Redesigning an antibody Fv against a RidA family protein

The target was a RidA family protein: MTGQAKVDDTLLADAAYLPGQVANLTRGASVTAQTNEILERINDMLLREGTDKSEIILANIWLRDLASFEEMNRVWGAWMPDGGTPRRATFEDKNLPPMCAVRIDVAASRKSGGRQIF

The starting antibody was: VH: EVQLVQSGAEVKKPGESLKISCKGSGYTFTSHWIGWVRQMPGKGLEWMGDIVPKHSFTTYSEKFKVQVTISADKSISTAYLQWSSLKASDTAMYYCARYANDDGGKSITALDYWGQGTLVTVSS VL: DIVMTQTPLSLSVTPGQPASISCRSSQSLDYSADYSDLHWYLQKPGQSPQLLIYKVSNRFSGVPDRFSGSGSGTDFTLKISRVEAEDVGVYYCSQLLLLPETFGQGTKVEIK

The predicted pose of the binder on its target:
Amino acid sequence: MTGQAKVDDTLLADAAYLPGQVANLTRGASVTAQTNEILERINDMLLREGTDKSEIILANIWLRDLASFEEMNRVWGAWMPDGGTPRRATFEDKNLPPMCAVRIDVAASRKSGGRQIF
Amino acid sequence: EVQLVQSGAEVKKPGESLKISCKGSGYTFTSHWIGWVRQMPGKGLEWMGDIVPKHSFTTYSEKFKVQVTISADKSISTAYLQWSSLKASDTAMYYCARYANDDGGKSITALDYWGQGTLVTVSS
Amino acid sequence: DIVMTQTPLSLSVTPGQPASISCRSSQSLDYSADYSDLHWYLQKPGQSPQLLIYKVSNRFSGVPDRFSGSGSGTDFTLKISRVEAEDVGVYYCSQLLLLPETFGQGTKVEIK
Repeated sequence: MTGQAKVDDTLLADAAYLPGQVANLTRGASVTAQTNEILERINDMLLREGTDKSEIILANIWLRDLASFEEMNRVWGAWMPDGGTPRRATFEDKNLPPMCAVRIDVAASRKSGGRQIF
Repeated sequence: EVQLVQSGAEVKKPGESLKISCKGSGYTFTSHWIGWVRQMPGKGLEWMGDIVPKHSFTTYSEKFKVQVTISADKSISTAYLQWSSLKASDTAMYYCARYANDDGGKSITALDYWGQGTLVTVSS
Repeated sequence: DIVMTQTPLSLSVTPGQPASISCRSSQSLDYSADYSDLHWYLQKPGQSPQLLIYKVSNRFSGVPDRFSGSGSGTDFTLKISRVEAEDVGVYYCSQLLLLPETFGQGTKVEIK
């Protein structure tokens, strides 16, 4: 168990799962910059899956150095909408890709849309 | 005042089904996850799984994944724990409990309020 | 699974004396340089568990200041500065860092 929460198989078919996101453009930059890039990409990916960040139920966060927790957490907290309270686990991983300080994966529920048929 | 009120004690035979309930009041039900914890007679606490009532998303301990179903009806602020076929080894006290929210990280944390427990006795 | 090991499993204390309970995890519970995912519960005789301390050292609402927690990494301690009759029960540590969530096996505290 490498720090990932287990997800109910029934809901996984209806969930959007975004594995291991790391920075591309901001590699080597601050934890703040890398976290912002990752969260922006996650937001865009969730929108393409028909859901959004308010539906996140699970997040795993890996930090190269746990000393970066408060910096990452400040960006996360500002990004998450009020009332969003996922299960979140944060871990140290000294083996992240070169110059990456943060990796995040998420699972979000899919919005069931009501559709009127005329 | 935050309260979690569970359904009453049950005496069942092996093979019977059962659904027990946990009704939350004094807070916004959909804002907090609900967990289920088993305590076998004379034993400690075991996490069984949890549910996010807003989404009906469930997470199970691998030990309990195929033995029980966790569900919720947010319109009546109630979570459920259900067996399709009880075994004598299911005899235990079952608690529901609410997860606190960690405002700094916008994530869940410890179980801050607990139900009174539902004693389930399964015997021939 | 993260195994949580409590010592002692049973503790008999003269009223007014201090008590100390150890909880050891099979792997680090740290999630930051300063914080660990370790919580303490008390189950009084015939009652449901109740939250005492969360995130190592934060007392939950209504918990007397004679209860304190400390520790980091894999080693954590709950202290009761002066045990009172109402403190009798079983104390459990727990973690939510990794699934499945796990509890220690419990420490029974008795007066005498």

None of these antibodies was made or assayed, and all structures and binding effects are predictions.

Step 1 changed the heavy chain (each chain is numbered sequentially): W to Y at position 33, F to I at 57, Y to R at 99 and N to M at 101. W33 had lain against target I57, P86 and R87, F57 against target V7, L11 and I57, and N101 against target T85, while Y99 hydrogen-bonded to target R87. Computed binding went down sharply, with no reliable placement of the antibody. Smaller side chains and an arginine facing target R87 may both have contributed.

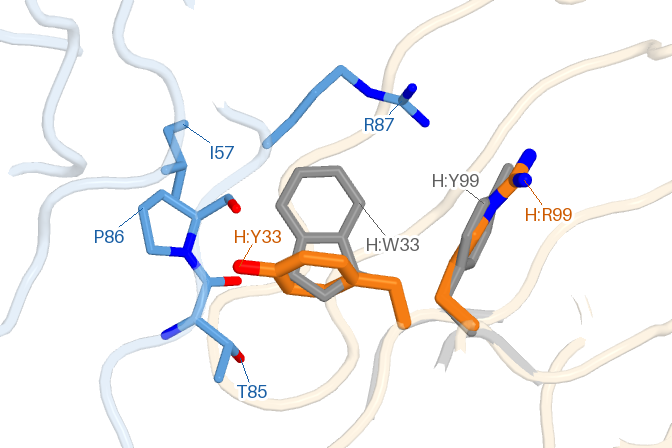
Heavy W to Y at 33 and Y to R at 99, overlaid on the earlier pose near target I57, P86 and R87, with old side chains gray, new ones orange and target residues blue. These views use one predicted model apiece and draw its polar contacts as dashes; a bond that most other predictions lack is treated as absent in the text.

Step 2 revisited the heavy residues touching target I57, R87 and T85, with F to I at position 57, Y to V at 99 and N to S at 101. This was a far poorer predicted binder, without a dependable pose. Keeping heavy W33 was therefore not enough, and lost aromatic contacts were a plausible cause.

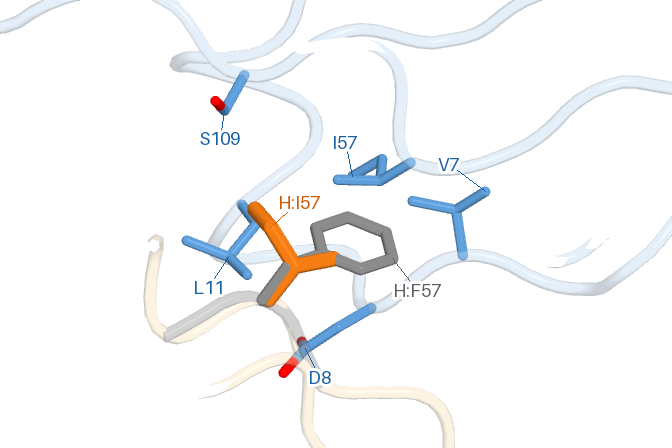
Heavy F to I at 57, overlaid on the earlier pose near target V7, L11 and I57.

Step 3 combined heavy H to N at position 55, heavy I to P at 108 and light Y to F at 35. H55 had contacted target E55, I57 and S109, I108 had covered target T85 through R87, and Y35 had grazed target E70. The changes were predicted to weaken binding greatly, and the pose was uncertain. Proline lacks an amide hydrogen, so it may have broken the backbone hydrogen bond between heavy 108 and target P86.

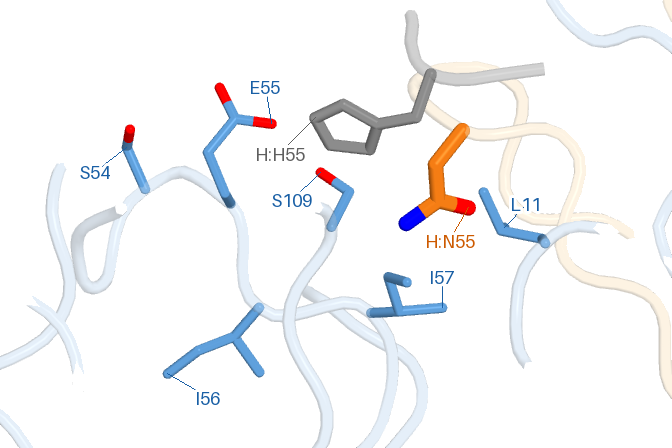
Heavy H to N at 55, near target E55, I57 and S109.

Step 4 made heavy F to N at position 57, heavy Y to S at 99 and light L to N at 97. The old residues had touched the target's V7, L11 and I57 patch, its R87 and its F91, respectively. Computed binding fell steeply, leaving the starting design as the incumbent. No trustworthy pose emerged, perhaps because too much nonpolar surface was removed at once.

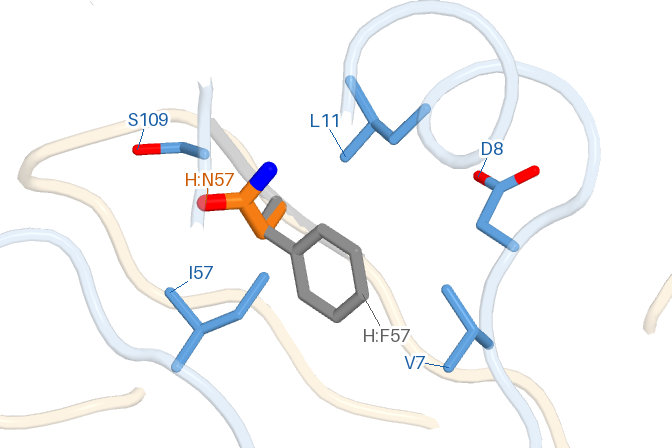
Heavy F to N at 57, overlaid on the earlier pose near target V7, L11 and I57.

Step 5 made heavy H to N at position 55, heavy G to L at 104 and light Y to N at 31. H55 had hydrogen-bonded to target E55 and the G104 backbone to target N73, while Y31 rested on target F69 and T90. The result was a better predicted binder and became the incumbent. Heavy N55 hydrogen-bonded to target E55 and S109, and light N31 to the target T90 backbone. These bonds may have outweighed the losses: heavy L104 only brushed target N73, heavy E62 lost its salt bridge to target K6, and light A33 left target L66 and A67.

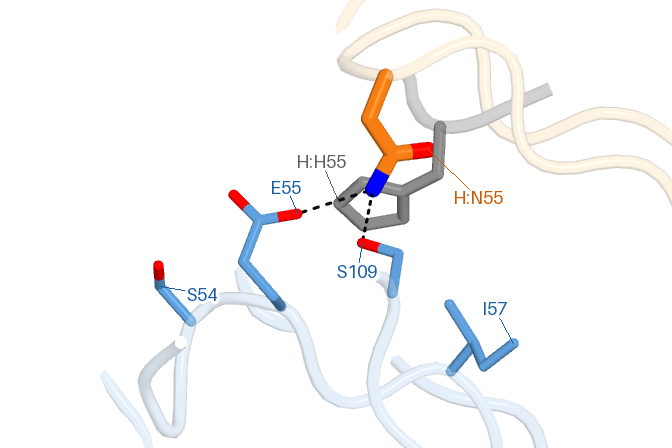
Heavy H to N at 55, with target S54, E55, I57 and S109.

Step 6 changed heavy W to H at position 33, K to A at 54 and K to R at 106. W33 had spanned target I57, P86 and R87, K54 had skimmed target S54, and K106 had leaned on target G77. The set was predicted to be deleterious. Heavy H33 kept the hydrogen bond to the target T85 backbone but lost the packing, and heavy R106 lay against target N73 and the like-charged R88. The smaller ring or charge repulsion could explain the decline.

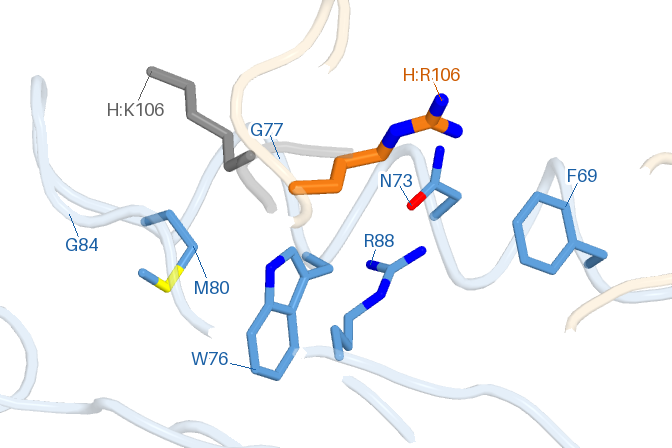
Heavy K to R at 106, near target N73, G77 and R88.

Step 7 changed heavy W to I at position 33, Y to Q at 99 and K to N at 106. W33 and K106 had the same contacts as before, while Y99 by then only grazed target R87. Computed binding dropped heavily, and the antibody could not be placed with confidence. Losing the broad tryptophan ring was a likely contributor, though it was not isolated.

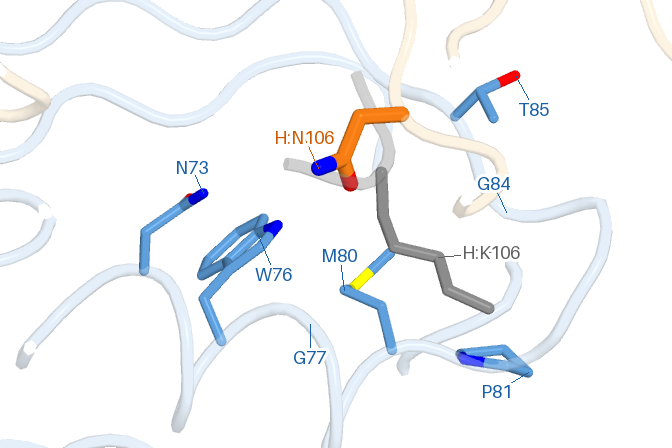
Heavy K to N at 106, overlaid on the earlier pose near target W76, G77 and M80.

Step 8 made heavy T to K at position 58 and L to G at 104, with light S to T at 32 and D to Q at 37. L104 had brushed target N73 and S32 had touched target F69, while the other two had no lasting contact. The changes were predicted to strengthen binding and were carried forward. Heavy K58 lay along target L11, and heavy G104 regained its backbone hydrogen bond to target N73. These seemed the likelier sources of the gain, since light T32 only grazed target L66 and light Q37 found no steady partner.

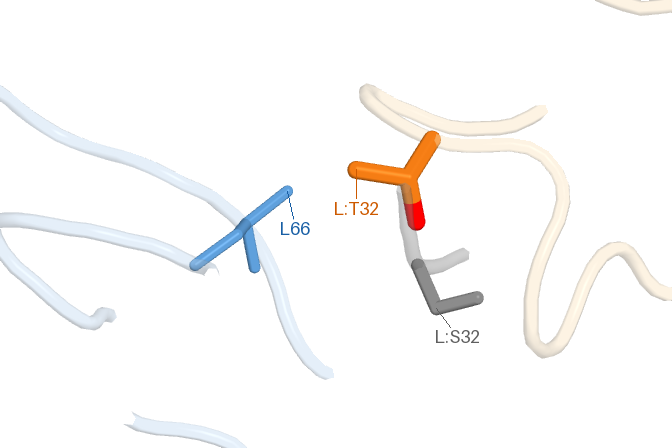
Light S to T at 32 beside target L66, with the old antibody overlaid on the new pose.

Step 9 made heavy V to N at position 52, heavy G to D at 104 and light T to S at 32. V52 and T32 had marginal contacts with target I57 and L66, respectively, and G104 had its bond to target N73. This was a much poorer predicted binder. Heavy D104 lost that bond and heavy W33 came off target P86, although hydrogen bonds formed elsewhere. Aspartate may have strained the loop, or asparagine may have suited the nonpolar target I57 poorly.

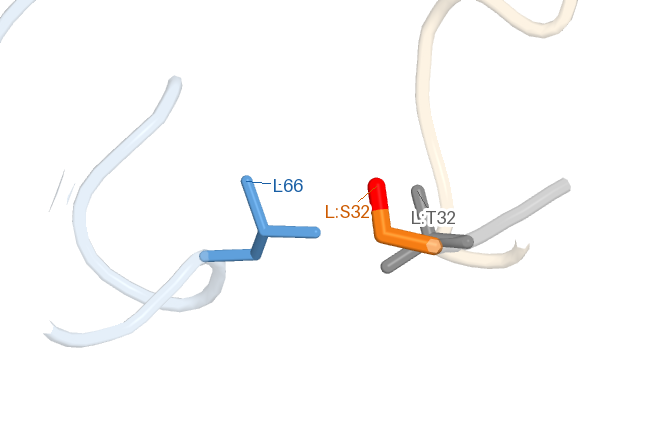
Light T to S at 32, beside target L66.

Step 10 made heavy G to I at position 105, heavy I to G at 108 and light T to V at 32. The G105 backbone had bonded to target R88, I108 had covered target T85 through R87, and T32 had skimmed target L66. The combination was predicted to be strongly deleterious. In a shifted pose, heavy I105 met target W76 and G77 and light V32 met target F91, but heavy G108 held nothing and heavy W33 left target P86. The new packing apparently could not replace the hold around target P86.

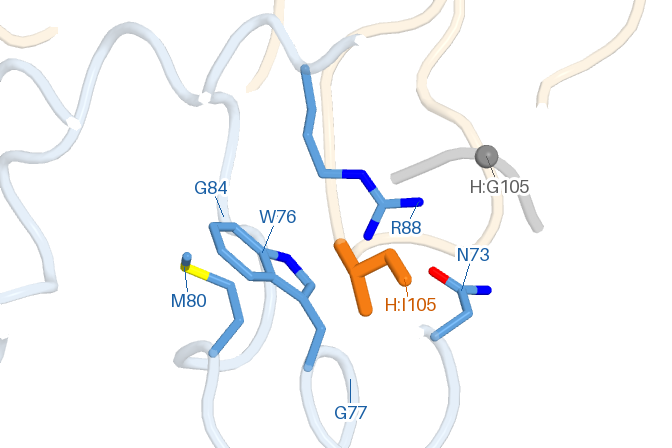
Heavy G to I at 105 near target W76, G77 and R88, with the old antibody overlaid on the new pose.

Step 11 made heavy V to N at position 52, G to D at 104 and T to S at 109, with light N to Y at 31. V52 had grazed target I57, G104 had bonded to target N73, T109 had no steady partner, and N31 had brushed target L66 and F91. Computed binding went far down. Heavy D104 did hydrogen-bond to target N73, but the pose moved, costing heavy W33 its contact with target P86 and heavy G105 its bond to target R88. This suggested that the two changes shared with step 9 disturbed the wider fit.

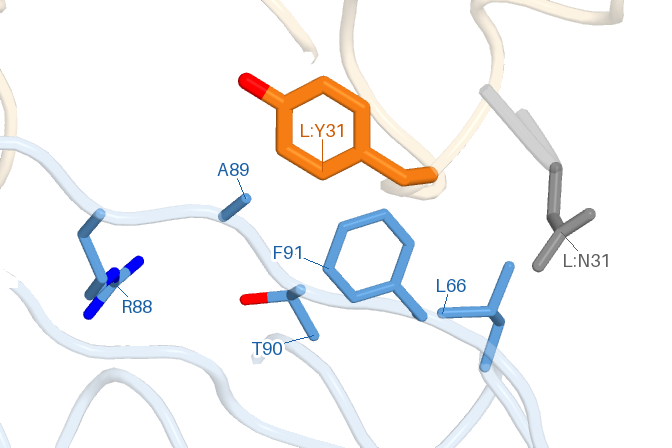
Light N to Y at 31 near target L66 and F91, with the old antibody overlaid on the new pose.

Step 12 changed heavy H to Y at position 32, G to E at 105 and I to P at 108. H32 had no stable contact, while the backbones of G105 and I108 had bonded to target R88 and P86. These changes were predicted to weaken binding severely and gave no reliable pose. As in step 3, the proline was a reasonable suspect.

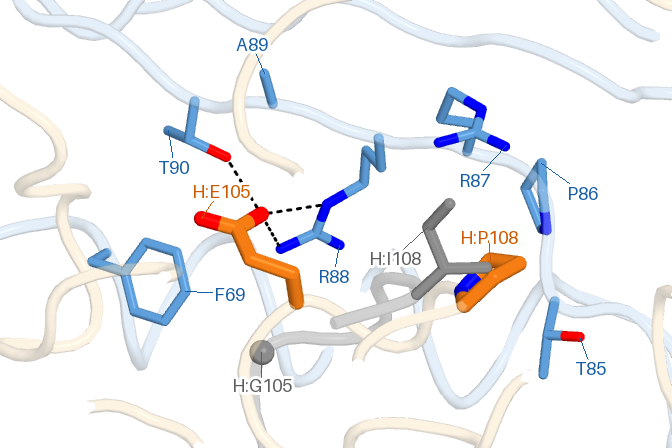
Heavy G to E at 105 and I to P at 108, near target P86, R87 and R88.

Step 13 made heavy K to Y at position 106, light Y to I at 35 and light L to A at 98. K106 had rested on target W76 and R88, Y35 on target F69, and L98 on target T2 and G3. Computed binding went down. Heavy Y106 spread across target N73, W76, G77 and R88, but both shortened light residues lost contact, which probably cost more than the tyrosine added.

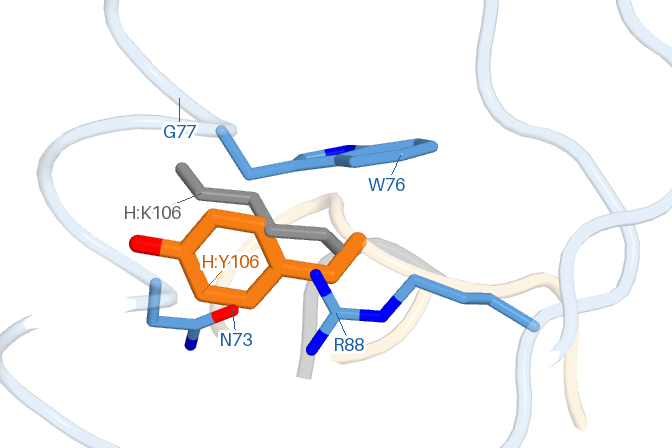
Heavy K to Y at 106, with target N73, W76, G77 and R88.

Step 14 made heavy N to Q at position 101, heavy I to P at 108 and light N to Q at 31. N101 had touched target T85, I108 had lain along target T85 through R87, and N31 had skimmed target L66 and F91. The variant was a far poorer predicted binder. Like the other designs with proline at heavy 108, it had no dependable pose, consistent with a need for that backbone bond.

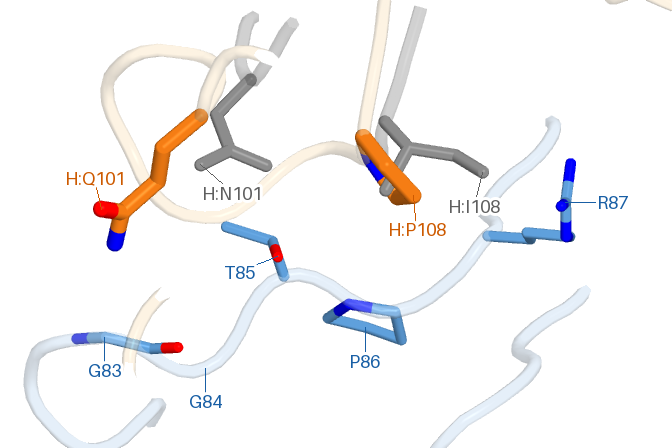
Heavy I to P at 108 and N to Q at 101, near target T85, P86 and R87.

Step 15 made heavy G to L at position 105, light L to N at 97 and light P to Q at 100. The G105 backbone had bonded to target R88, L97 had rested on target F91, and P100 had no lasting contact. The set was predicted to be beneficial and was kept. Heavy L105 preserved the backbone bond, light N97 and S28 hydrogen-bonded to the target G3 backbone, and light Q100 grazed target R87. The new hold on the target's N-terminus may have offset losses that included the salt bridge from light E101 to target R87 and the hydrogen bond from heavy N55 to target S109.

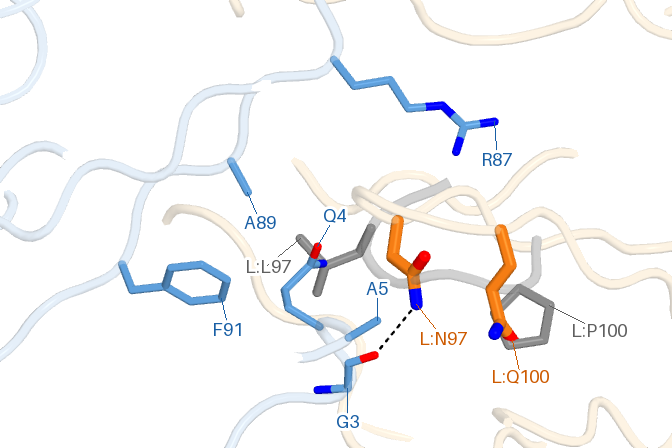
Light L to N at 97 and P to Q at 100, near target G3, R87 and F91.

The step 15 design was the best overall and a far better predicted binder than the start, with a confidently modelled interface. It carried heavy N55, K58 and L105 and light N31, T32, Q37, N97 and Q100.

Its sequence was: VH: EVQLVQSGAEVKKPGESLKISCKGSGYTFTSHWIGWVRQMPGKGLEWMGDIVPKNSFKTYSEKFKVQVTISADKSISTAYLQWSSLKASDTAMYYCARYANDDGLKSITALDYWGQGTLVTVSS VL: DIVMTQTPLSLSVTPGQPASISCRSSQSLDNTADYSQLHWYLQKPGQSPQLLIYKVSNRFSGVPDRFSGSGSGTDFTLKISRVEAEDVGVYYCSQLNLLQETFGQGTKVEIK

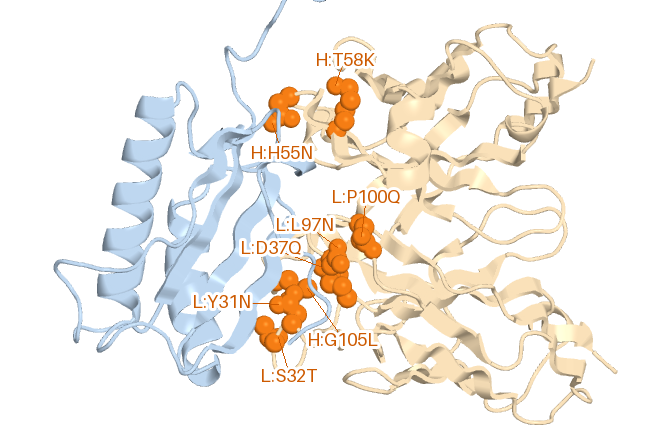
The final complex, with the target pale blue, the antibody pale orange and side chains that differ from the start as orange spheres.

The predictions favored a binder centered on target T85 through R88 and nearby I57, although changes always came in groups, so each position's role remained an inference. That center was held by a broad aromatic ring at heavy W33, an acid at heavy D50 paired with target R87, and a nonpolar side chain with an available backbone amide at heavy I108. Heavy F57 covered target I57, while heavy G104, L105 and S107 hydrogen-bonded to target N73 or R88. Toward the edges, the favored designs had asparagine at heavy 55 and light 97 to bond with target E55 and G3, and leucine at light 98 and 99 for packing.

The predictions argued against proline or glycine at heavy 108, smaller residues at heavy 33 or 57, and heavy N52 together with D104. Replacing heavy Y99, N101 or K106 also always accompanied lower computed binding, though other changes could explain those results. Heavy 105 accepted a larger side chain in the design where its backbone bond to target R88 survived and heavy I108 stayed in place.